A leucine on a helix, ringed by aromatic and proline side chains from the starting antibody's heavy chain, marked this site on a RelE/ParE family type II toxin from an Anaerolineales bacterium. All structures and outcomes here are a structural model's predictions, plausible but never checked by experiment.

Target: MKAKILWLESALQDLEALSAKDIDLILRRVDLLSTFSFMGAPMLFDEWEGYRQLICGNQRVIYQVLEDGKIIEIAYIRHTCQHL

Starting Fv, numbered sequentially along each chain: VH: EVQLLESGGGLVQPGGSLRLSCAASGFTFRFAPMSWVRQAPGKGLEWVSAIGYKPSDTYYADSVKGRFTISRDNSKNTLYLQMNSLRDEDTAVYYCAKNSNPYRLSYSDDWGQGTLVTVSS VL: DIQMTQSPSSLSASVGDRVTITCQASQDIGYSLNWYQQRPGKAPKLLIFEADNLETGVPSRFSGSGSGTDFTFTISSLQPEDIATYYCQQSDNNPLTFGQGTKLEIK

Predicted complex (target, then binder):
Amino acid sequence: MKAKILWLESALQDLEALSAKDIDLILRRVDLLSTFSFMGAPMLFDEWEGYRQLICGNQRVIYQVLEDGKIIEIAYIRHTCQHL
Amino acid sequence: EVQLLESGGGLVQPGGSLRLSCAASGFTFRFAPMSWVRQAPGKGLEWVSAIGYKPSDTYYADSVKGRFTISRDNSKNTLYLQMNSLRDEDTAVYYCAKNSNPYRLSYSDDWGQGTLVTVSS
Amino acid sequence: DIQMTQSPSSLSASVGDRVTITCQASQDIGYSLNWYQQRPGKAPKLLIFEADNLETGVPSRFSGSGSGTDFTFTISSLQPEDIATYYCQQSDNNPLTFGQGTKLEIK
Repeated sequence: MKAKILWLESALQDLEALSAKDIDLILRRVDLLSTFSFMGAPMLFDEWEGYRQLICGNQRVIYQVLEDGKIIEIAYIRHTCQHL
Repeated sequence: EVQLLESGGGLVQPGGSLRLSCAASGFTFRFAPMSWVRQAPGKGLEWVSAIGYKPSDTYYADSVKGRFTISRDNSKNTLYLQMNSLRDEDTAVYYCAKNSNPYRLSYSDDWGQGTLVTVSS
Repeated sequence: DIQMTQSPSSLSASVGDRVTITCQASQDIGYSLNWYQQRPGKAPKLLIFEADNLETGVPSRFSGSGSGTDFTFTISSLQPEDIATYYCQQSDNNPLTFGQGTKLEIK
């Protein structure tokens, strides 16, 4: 069974600001989350409870695994040097 | 709510041309791969063409290669199908469909209501 | 091209019946098989994606199974609103191809 990938508007706006190379890498890596939902690491801050991060080059993709693993919700993309 | 609205269908003679449009709203069009799927009267579904999030990533069924051109205008959230050298067998309802996998073509999770193209001598 | 063969081409069943439709691919397509419903005069609607995943908002009486070349679509208890033509569609390789459809009617 594969999870459905749902992109929030915020994440798509973040994605649009990136280079074509970064966009392609992120889309390819996020596609893997449909099968390997927990490959990203848990976020450590309390306000990010339940969120995970997937590192894609210099970018981190912030996402949640919802509905018992049926849905992967892509919420934000942040540069790895950016304070969260 | 995702909405896809096709237009530009009509009656045309064999050898003629039509341009179909699909106005999209309720999602970020820029990153959604898009497809055209047609259905001849009383017949099943036939995939016609698709375009990736990169406008240069275009795909065509053999039956339409060289005659049809898919394109997208991301500033207008609009998908197009330019149909040239139309034949009787191109008569169908043409559906605009949104694909769910930005990385590769996959299943279509939202569909328009279709626009009828009739090619008749 | 990958040929998709649906069986049966049509069927009639009573409300409450278990309905099974099969789809066979001409080559191994893994799990890349999707099911659509098309009610008379309406656009197709996605029901099942990637063999066995139920699309959001689709009733739980619909299910899919299979992998490789042989796939099954099931309605566990047929309802009057399930009158439609059902299509399988492979998404493993271009061109994307559909089965010929299965017309489902209520007795």

That leucine, target Leu27, met heavy Tyr53, Pro102 and Tyr103, while heavy Phe31 lay against the neighbouring helical surface. The light chain reached the target's N-terminus. Each mutant was made from, and compared with, the best design so far, the incumbent.

## Mutant 1: CDR-H1 and CDR-L2

Heavy F31E/light N53Y scored far below the starting design. Heavy Phe31 had packed against target Leu12, Leu15, Glu16 and Ile23, and light Asn53 had touched target Met1 and hydrogen-bonded to the Lys2 backbone. The mutant could not be placed reliably. A carboxylate probably suited that greasy, partly acidic patch poorly, but the substitutions were not separated.

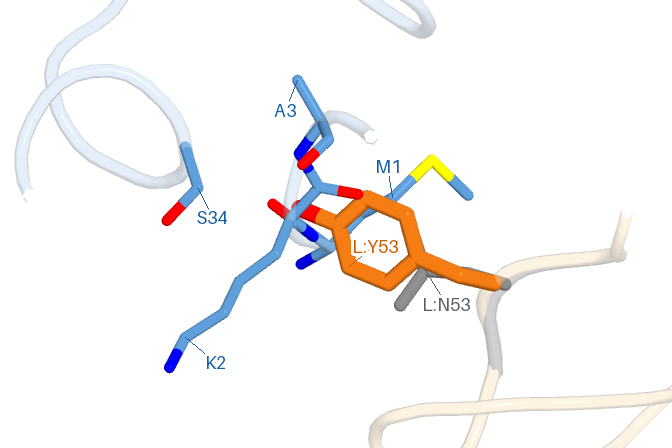
Light N53Y laid onto the earlier pose, with the old side chain gray, the new one orange, and target Met1, Lys2, Ala3 and Ser34 blue. Here and below, any dashes link polar atoms that lie close in one sampled model; the description keeps to bonds found in a majority of the models.

## Mutant 2: light framework

Light F49E was predicted to be harmless, with no real gain. Glutamate kept phenylalanine's packing against target Lys4 and added a salt bridge, perhaps too exposed to repay the loss of the ring. Phe49 stayed.

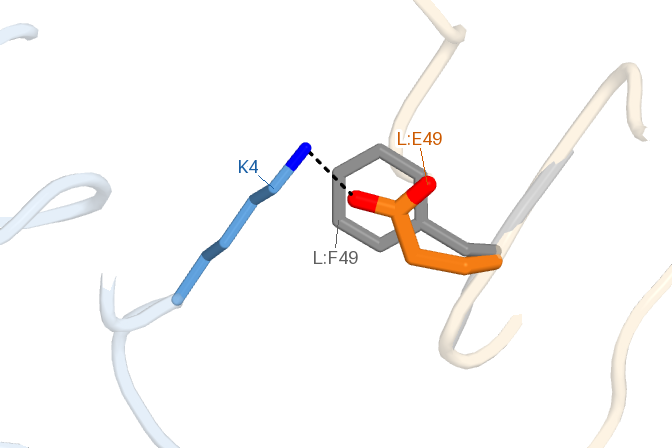
Light F49E beside target Lys4, with the old binder laid onto the new pose.

## Mutant 3: CDR-H1

With heavy F31Y, computed binding went down sharply. A single added hydroxyl left the model without a dependable pose, suggesting that the patch around target Leu15 and Ile23 had little room for a longer, polar-tipped ring.

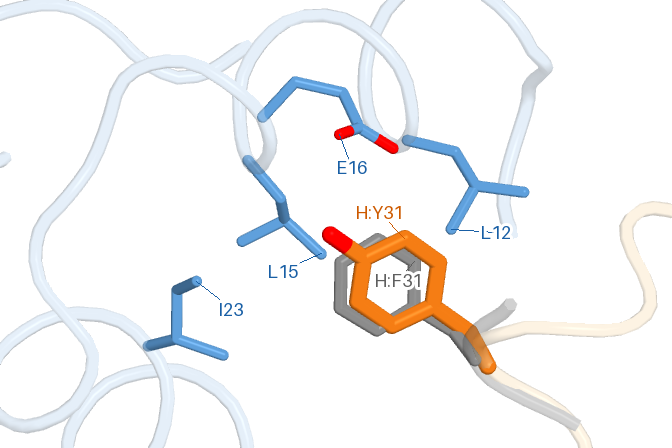
Heavy F31Y with target Leu12, Leu15, Glu16 and Ile23.

## Mutant 4: CDR-H3

Heavy P102L was predicted to improve binding. Proline had touched only target Leu27; leucine kept that contact and reached Trp7 on a target strand, plausibly burying more hydrophobic surface. This became the incumbent.

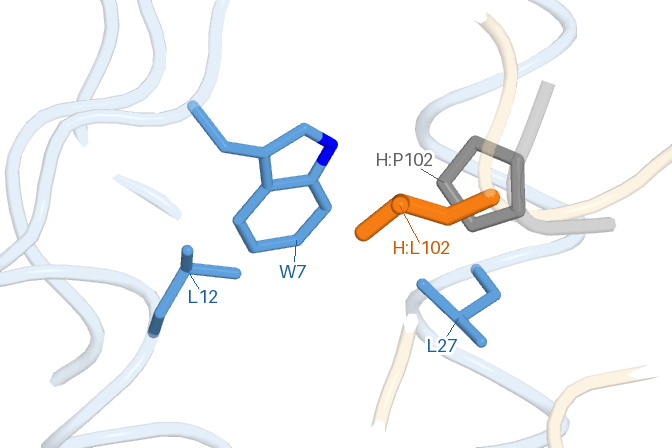
Heavy P102L with target Trp7, Leu12 and Leu27.

## Mutant 5: CDR-H1 and CDR-H2

Predicted affinity fell steeply with heavy F31V/K54L. The pair removed both the ring against target Leu15, Glu16 and Ile23 and the salt bridge from heavy Lys54 to target Asp24, and no convincing pose emerged. Valine may have been too short, though either substitution could have contributed.

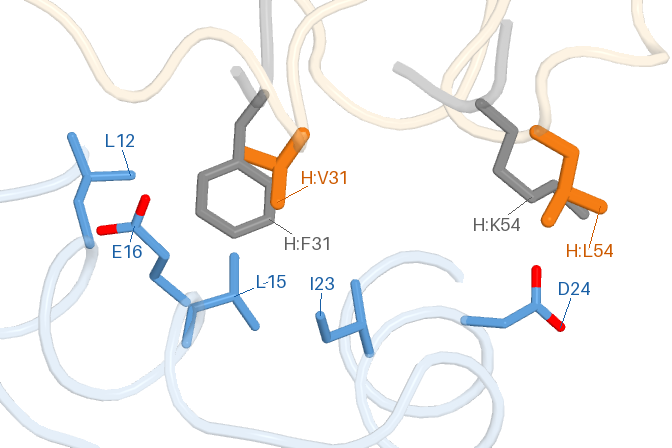
Heavy F31V/K54L with target Leu12, Leu15, Glu16, Ile23 and Asp24.

## Mutant 6: CDR-H1 and CDR-L2

Heavy R30G/light D52Y scored below the incumbent. Heavy Arg30 had only grazed target Glu16 and Ile23, and glycine made no lasting contact; light Tyr52 lay against target Met1, as aspartate had. These small differences did not clearly explain the drop.

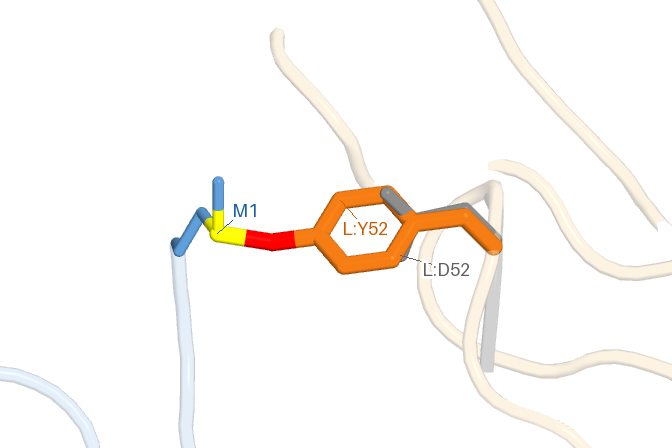
Light D52Y beside target Met1.

## Mutant 7: CDR-H2

Heavy Y53L was predicted to be very harmful. Tyrosine had covered target Ile23 and Leu27 and hydrogen-bonded to Asp24, whereas the leucine mutant had no trustworthy pose. Hydrophobicity alone was apparently insufficient.

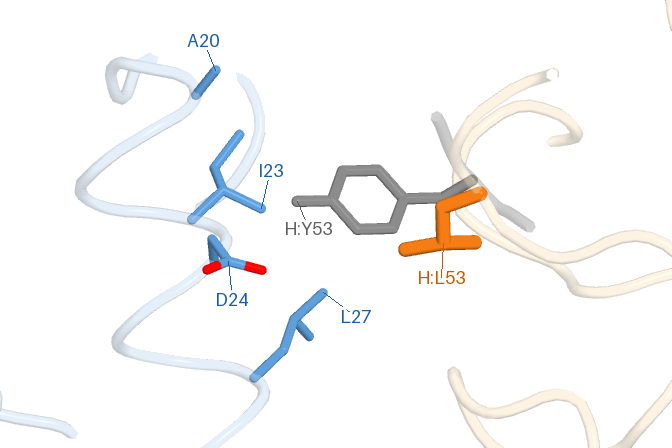
Heavy Y53L with target Ala20, Ile23, Asp24 and Leu27.

## Mutant 8: CDR-H3

Computed binding went down with heavy Y103N. Tyrosine had lain across target Leu27, Arg28 and Asp31. Asparagine still touched Leu27 and Asp31 and hydrogen-bonded to the Leu27 backbone, but lost Arg28. The new bond seemingly could not replace the ring's broad coverage.

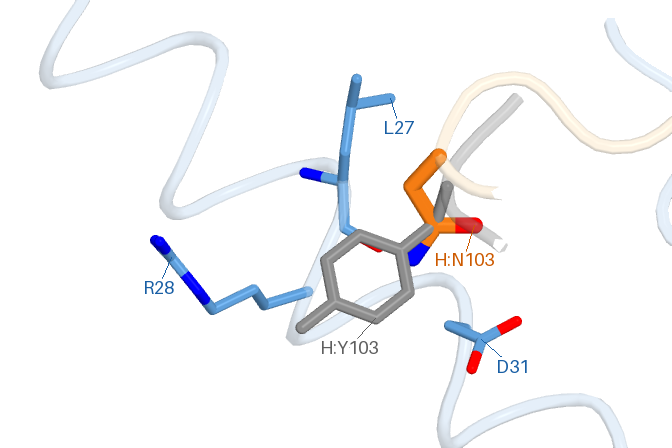
Heavy Y103N with target Leu27, Arg28 and Asp31.

## Mutant 9: CDR-H2 and CDR-L2

Heavy Y53S/light D52Y was predicted to impair binding severely. The model could not settle on a pose, leaving neither the heavy ring on target Ile23 and Leu27 nor a dependable light contact with Met1. Since mutant 6 had docked with light Tyr52, losing the heavy ring was the likelier cause.

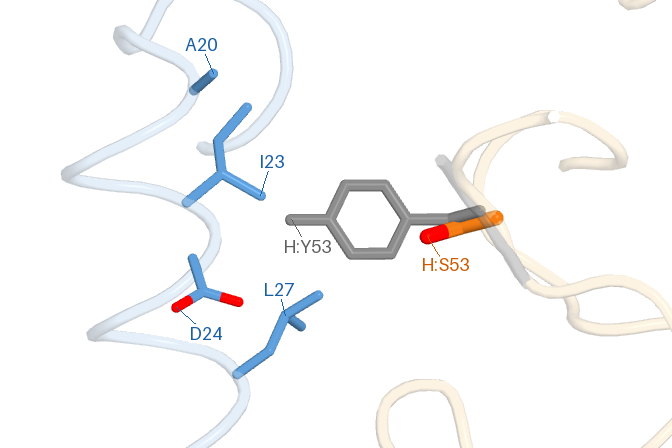
Heavy Y53S with target Ala20, Ile23, Asp24 and Leu27.

## Mutant 10: CDR-H2

Predicted affinity rose with heavy Y53W/K54Q. Tryptophan kept target Ile23 and Leu27 and extended to Ala20, which glutamine merely brushed; heavy Arg104 also gained packing against target Asp31. Both the hydrogen bond and the salt bridge to target Asp24 disappeared, so broader aromatic coverage may have outweighed them. The pair was carried forward, its separate effects unknown.

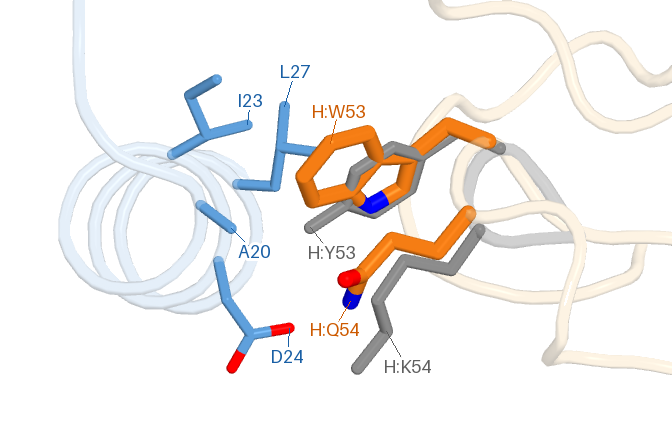
Heavy Y53W/K54Q with target Ala20, Ile23, Asp24 and Leu27.

## Mutant 11: CDR-H2 and CDR-L2

Heavy G52K/light N53W scored far above the incumbent. Heavy position 52 made no persistent target contact before or after. Light Asn53 had by now only skimmed target Met1 and Lys2, whereas tryptophan packed against both and against Ala3 and Lys70.

Nearby, heavy Tyr107 met target Lys4, light Phe49 met Lys70, and light Glu50 hydrogen-bonded to the Lys2 backbone. The contacts pointed to the indole, which suits methionine and the aliphatic stems of lysines, but this mutant did not isolate it. Both substitutions were kept.

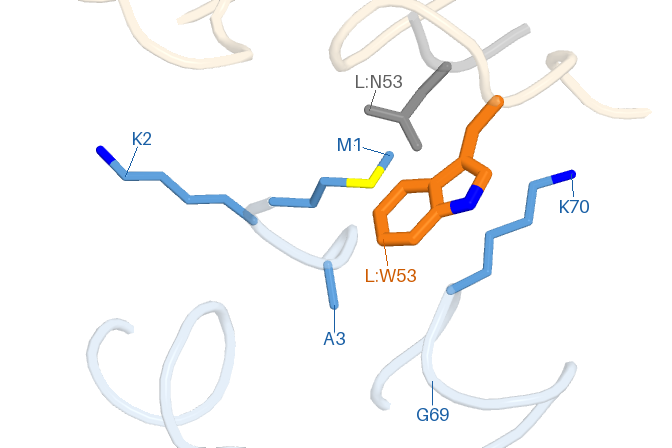
Light N53W with target Met1, Lys2, Ala3, Gly69 and Lys70.

## Mutant 12: CDR-H1

Heavy F31M was predicted to be harmful. Methionine retained target Leu15 and Glu16 but lost Ile23. A flexible hydrophobe could evidently hold the pose, yet seemed to fill the patch less well than phenylalanine.

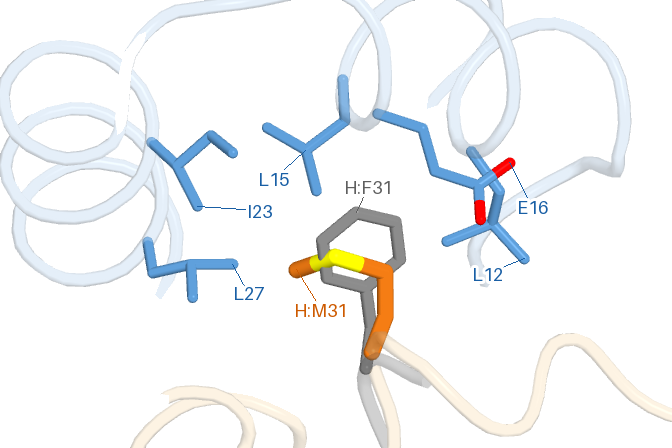
Heavy F31M with target Leu12, Leu15, Glu16, Ile23 and Leu27.

## Mutant 13: CDR-L2

With light E50D, predicted affinity fell. Glutamate had packed against target Met1 and Lys2 and bonded to the Lys2 backbone; aspartate hardly reached Lys2. Heavy Tyr107 also lost target Lys4, light Phe49 lost Lys70, and light Trp53 lost Ala3. With charge unchanged, length was probably what mattered.

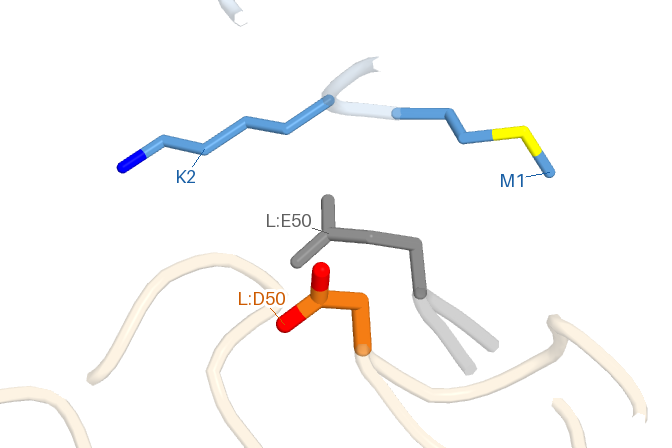
Light E50D with target Met1 and Lys2.

## Mutant 14: CDR-L2

Light L54V/E55I was predicted to impair binding. The backbone hydrogen bond from light Leu54 to target Lys70 and the salt bridge from light Glu55 to target Lys4 both vanished, and neither replacement held a contact. Light Trp53 picked up Lys4 and the Lys70 backbone, but the contacts that heavy Tyr107 and light Phe49 and Glu50 had gained in mutant 11 were lost. The loop may have shifted, through either substitution.

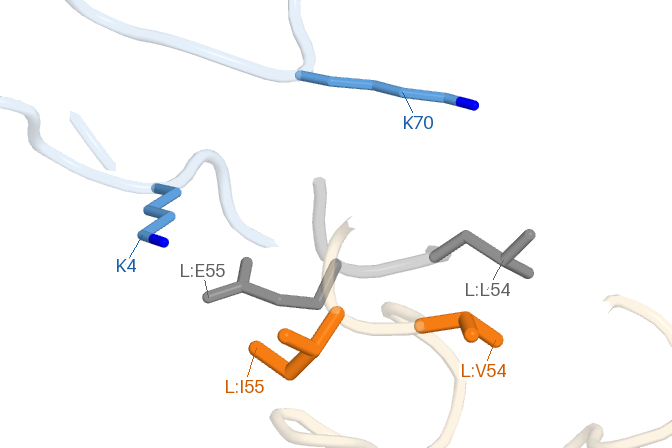
Light L54V/E55I with target Lys4 and Lys70.

## Mutant 15: CDR-L2

Light D52S was predicted to be helpful and gave the new incumbent. Serine, like aspartate, only brushed target Met1, so the contacts did not account for the gain.

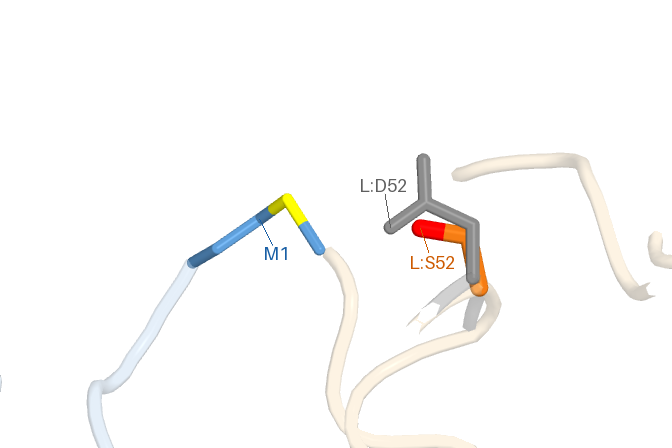
Light D52S beside target Met1.

## Mutant 16: CDR-H2 and CDR-L2

Heavy Q54K/light W53R scored below the incumbent. Heavy Lys54 only grazed target Asp24, without recovering its salt bridge. Light Arg53 packed against target Lys70 and bonded to its backbone, but gave up Met1, Lys2 and Ala3. Heavy Tyr107 lost target Lys4, and light Phe49 and Leu54 lost Lys70. A cation among lysines was probably a poor replacement for the indole, though it was not tested alone.

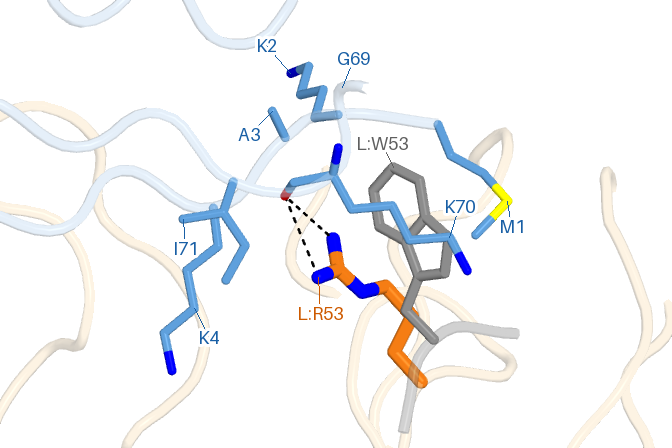
Light W53R with target Met1, Lys2, Ala3, Lys4 and Lys70.

## Mutant 17: CDR-L2

The reversion light W53N sent computed binding sharply down. Asparagine held none of tryptophan's contacts with target Met1, Lys2, Ala3 and Lys70, and the neighbouring contacts gained in mutant 11 went too. Because heavy Lys52 remained, this isolated the tryptophan as a major contributor.

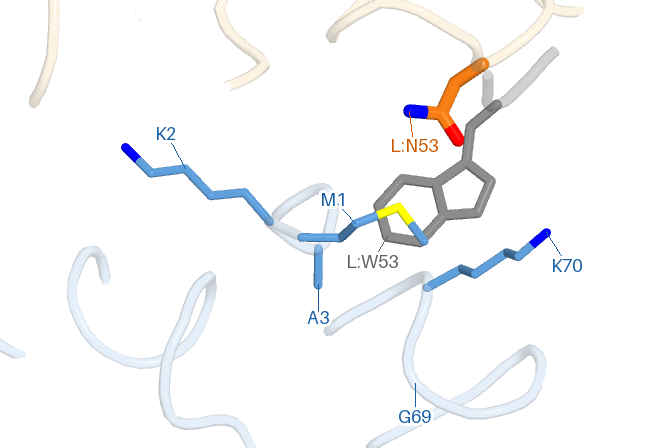
Light W53N with target Met1, Lys2, Ala3, Gly69 and Lys70.

## What the target wants

Mutant 15 was the best design overall, carrying heavy G52K/Y53W/K54Q/P102L and light D52S/N53W. It scored far above the start, with a confidently modelled interface.

Final Fv: VH: EVQLLESGGGLVQPGGSLRLSCAASGFTFRFAPMSWVRQAPGKGLEWVSAIKWQPSDTYYADSVKGRFTISRDNSKNTLYLQMNSLRDEDTAVYYCAKNSNLYRLSYSDDWGQGTLVTVSS VL: DIQMTQSPSSLSASVGDRVTITCQASQDIGYSLNWYQQRPGKAPKLLIFEASWLETGVPSRFSGSGSGTDFTFTISSLQPEDIATYYCQQSDNNPLTFGQGTKLEIK

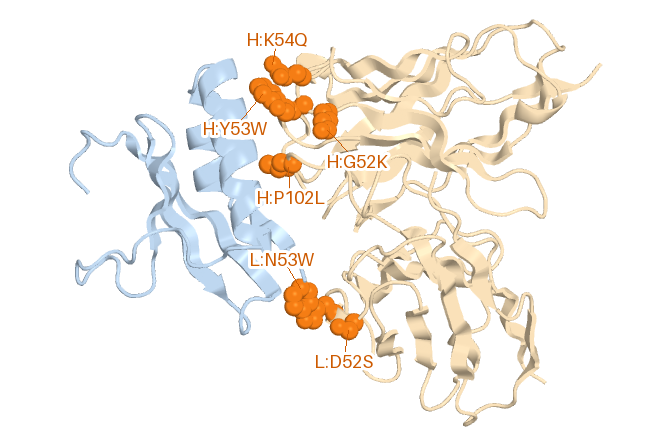
The whole final complex, with the target pale blue, the binder pale orange and side chains that differ from the start as orange spheres.

On the target's helices, the predictions favored well-fitted hydrophobic side chains from the heavy chain: Phe31 against Leu15 and Ile23, Trp53 across Ala20, Ile23 and Leu27, Leu102 between Trp7 and Leu27, and Tyr103 over Leu27 and Arg28. Heavy Thr28 bonded to target Glu9, and heavy Asn101 and Arg104 to Asp31, though these positions were never varied. The salt bridge to target Asp24 appeared dispensable alongside heavy Trp53.

At the target's N-terminus and Lys70, they favored the light chain's Trp53, supported by Glu50 reaching the Lys2 backbone, serine at 52, and the Leu54 and Glu55 pair engaging Lys70 and Lys4.

They argued against replacing heavy Phe31, even with tyrosine, against giving up the rings at heavy 53, heavy 103 or light 53, and against shortening light Glu50. In these models, a new hydrogen bond did not make up for lost aromatic packing.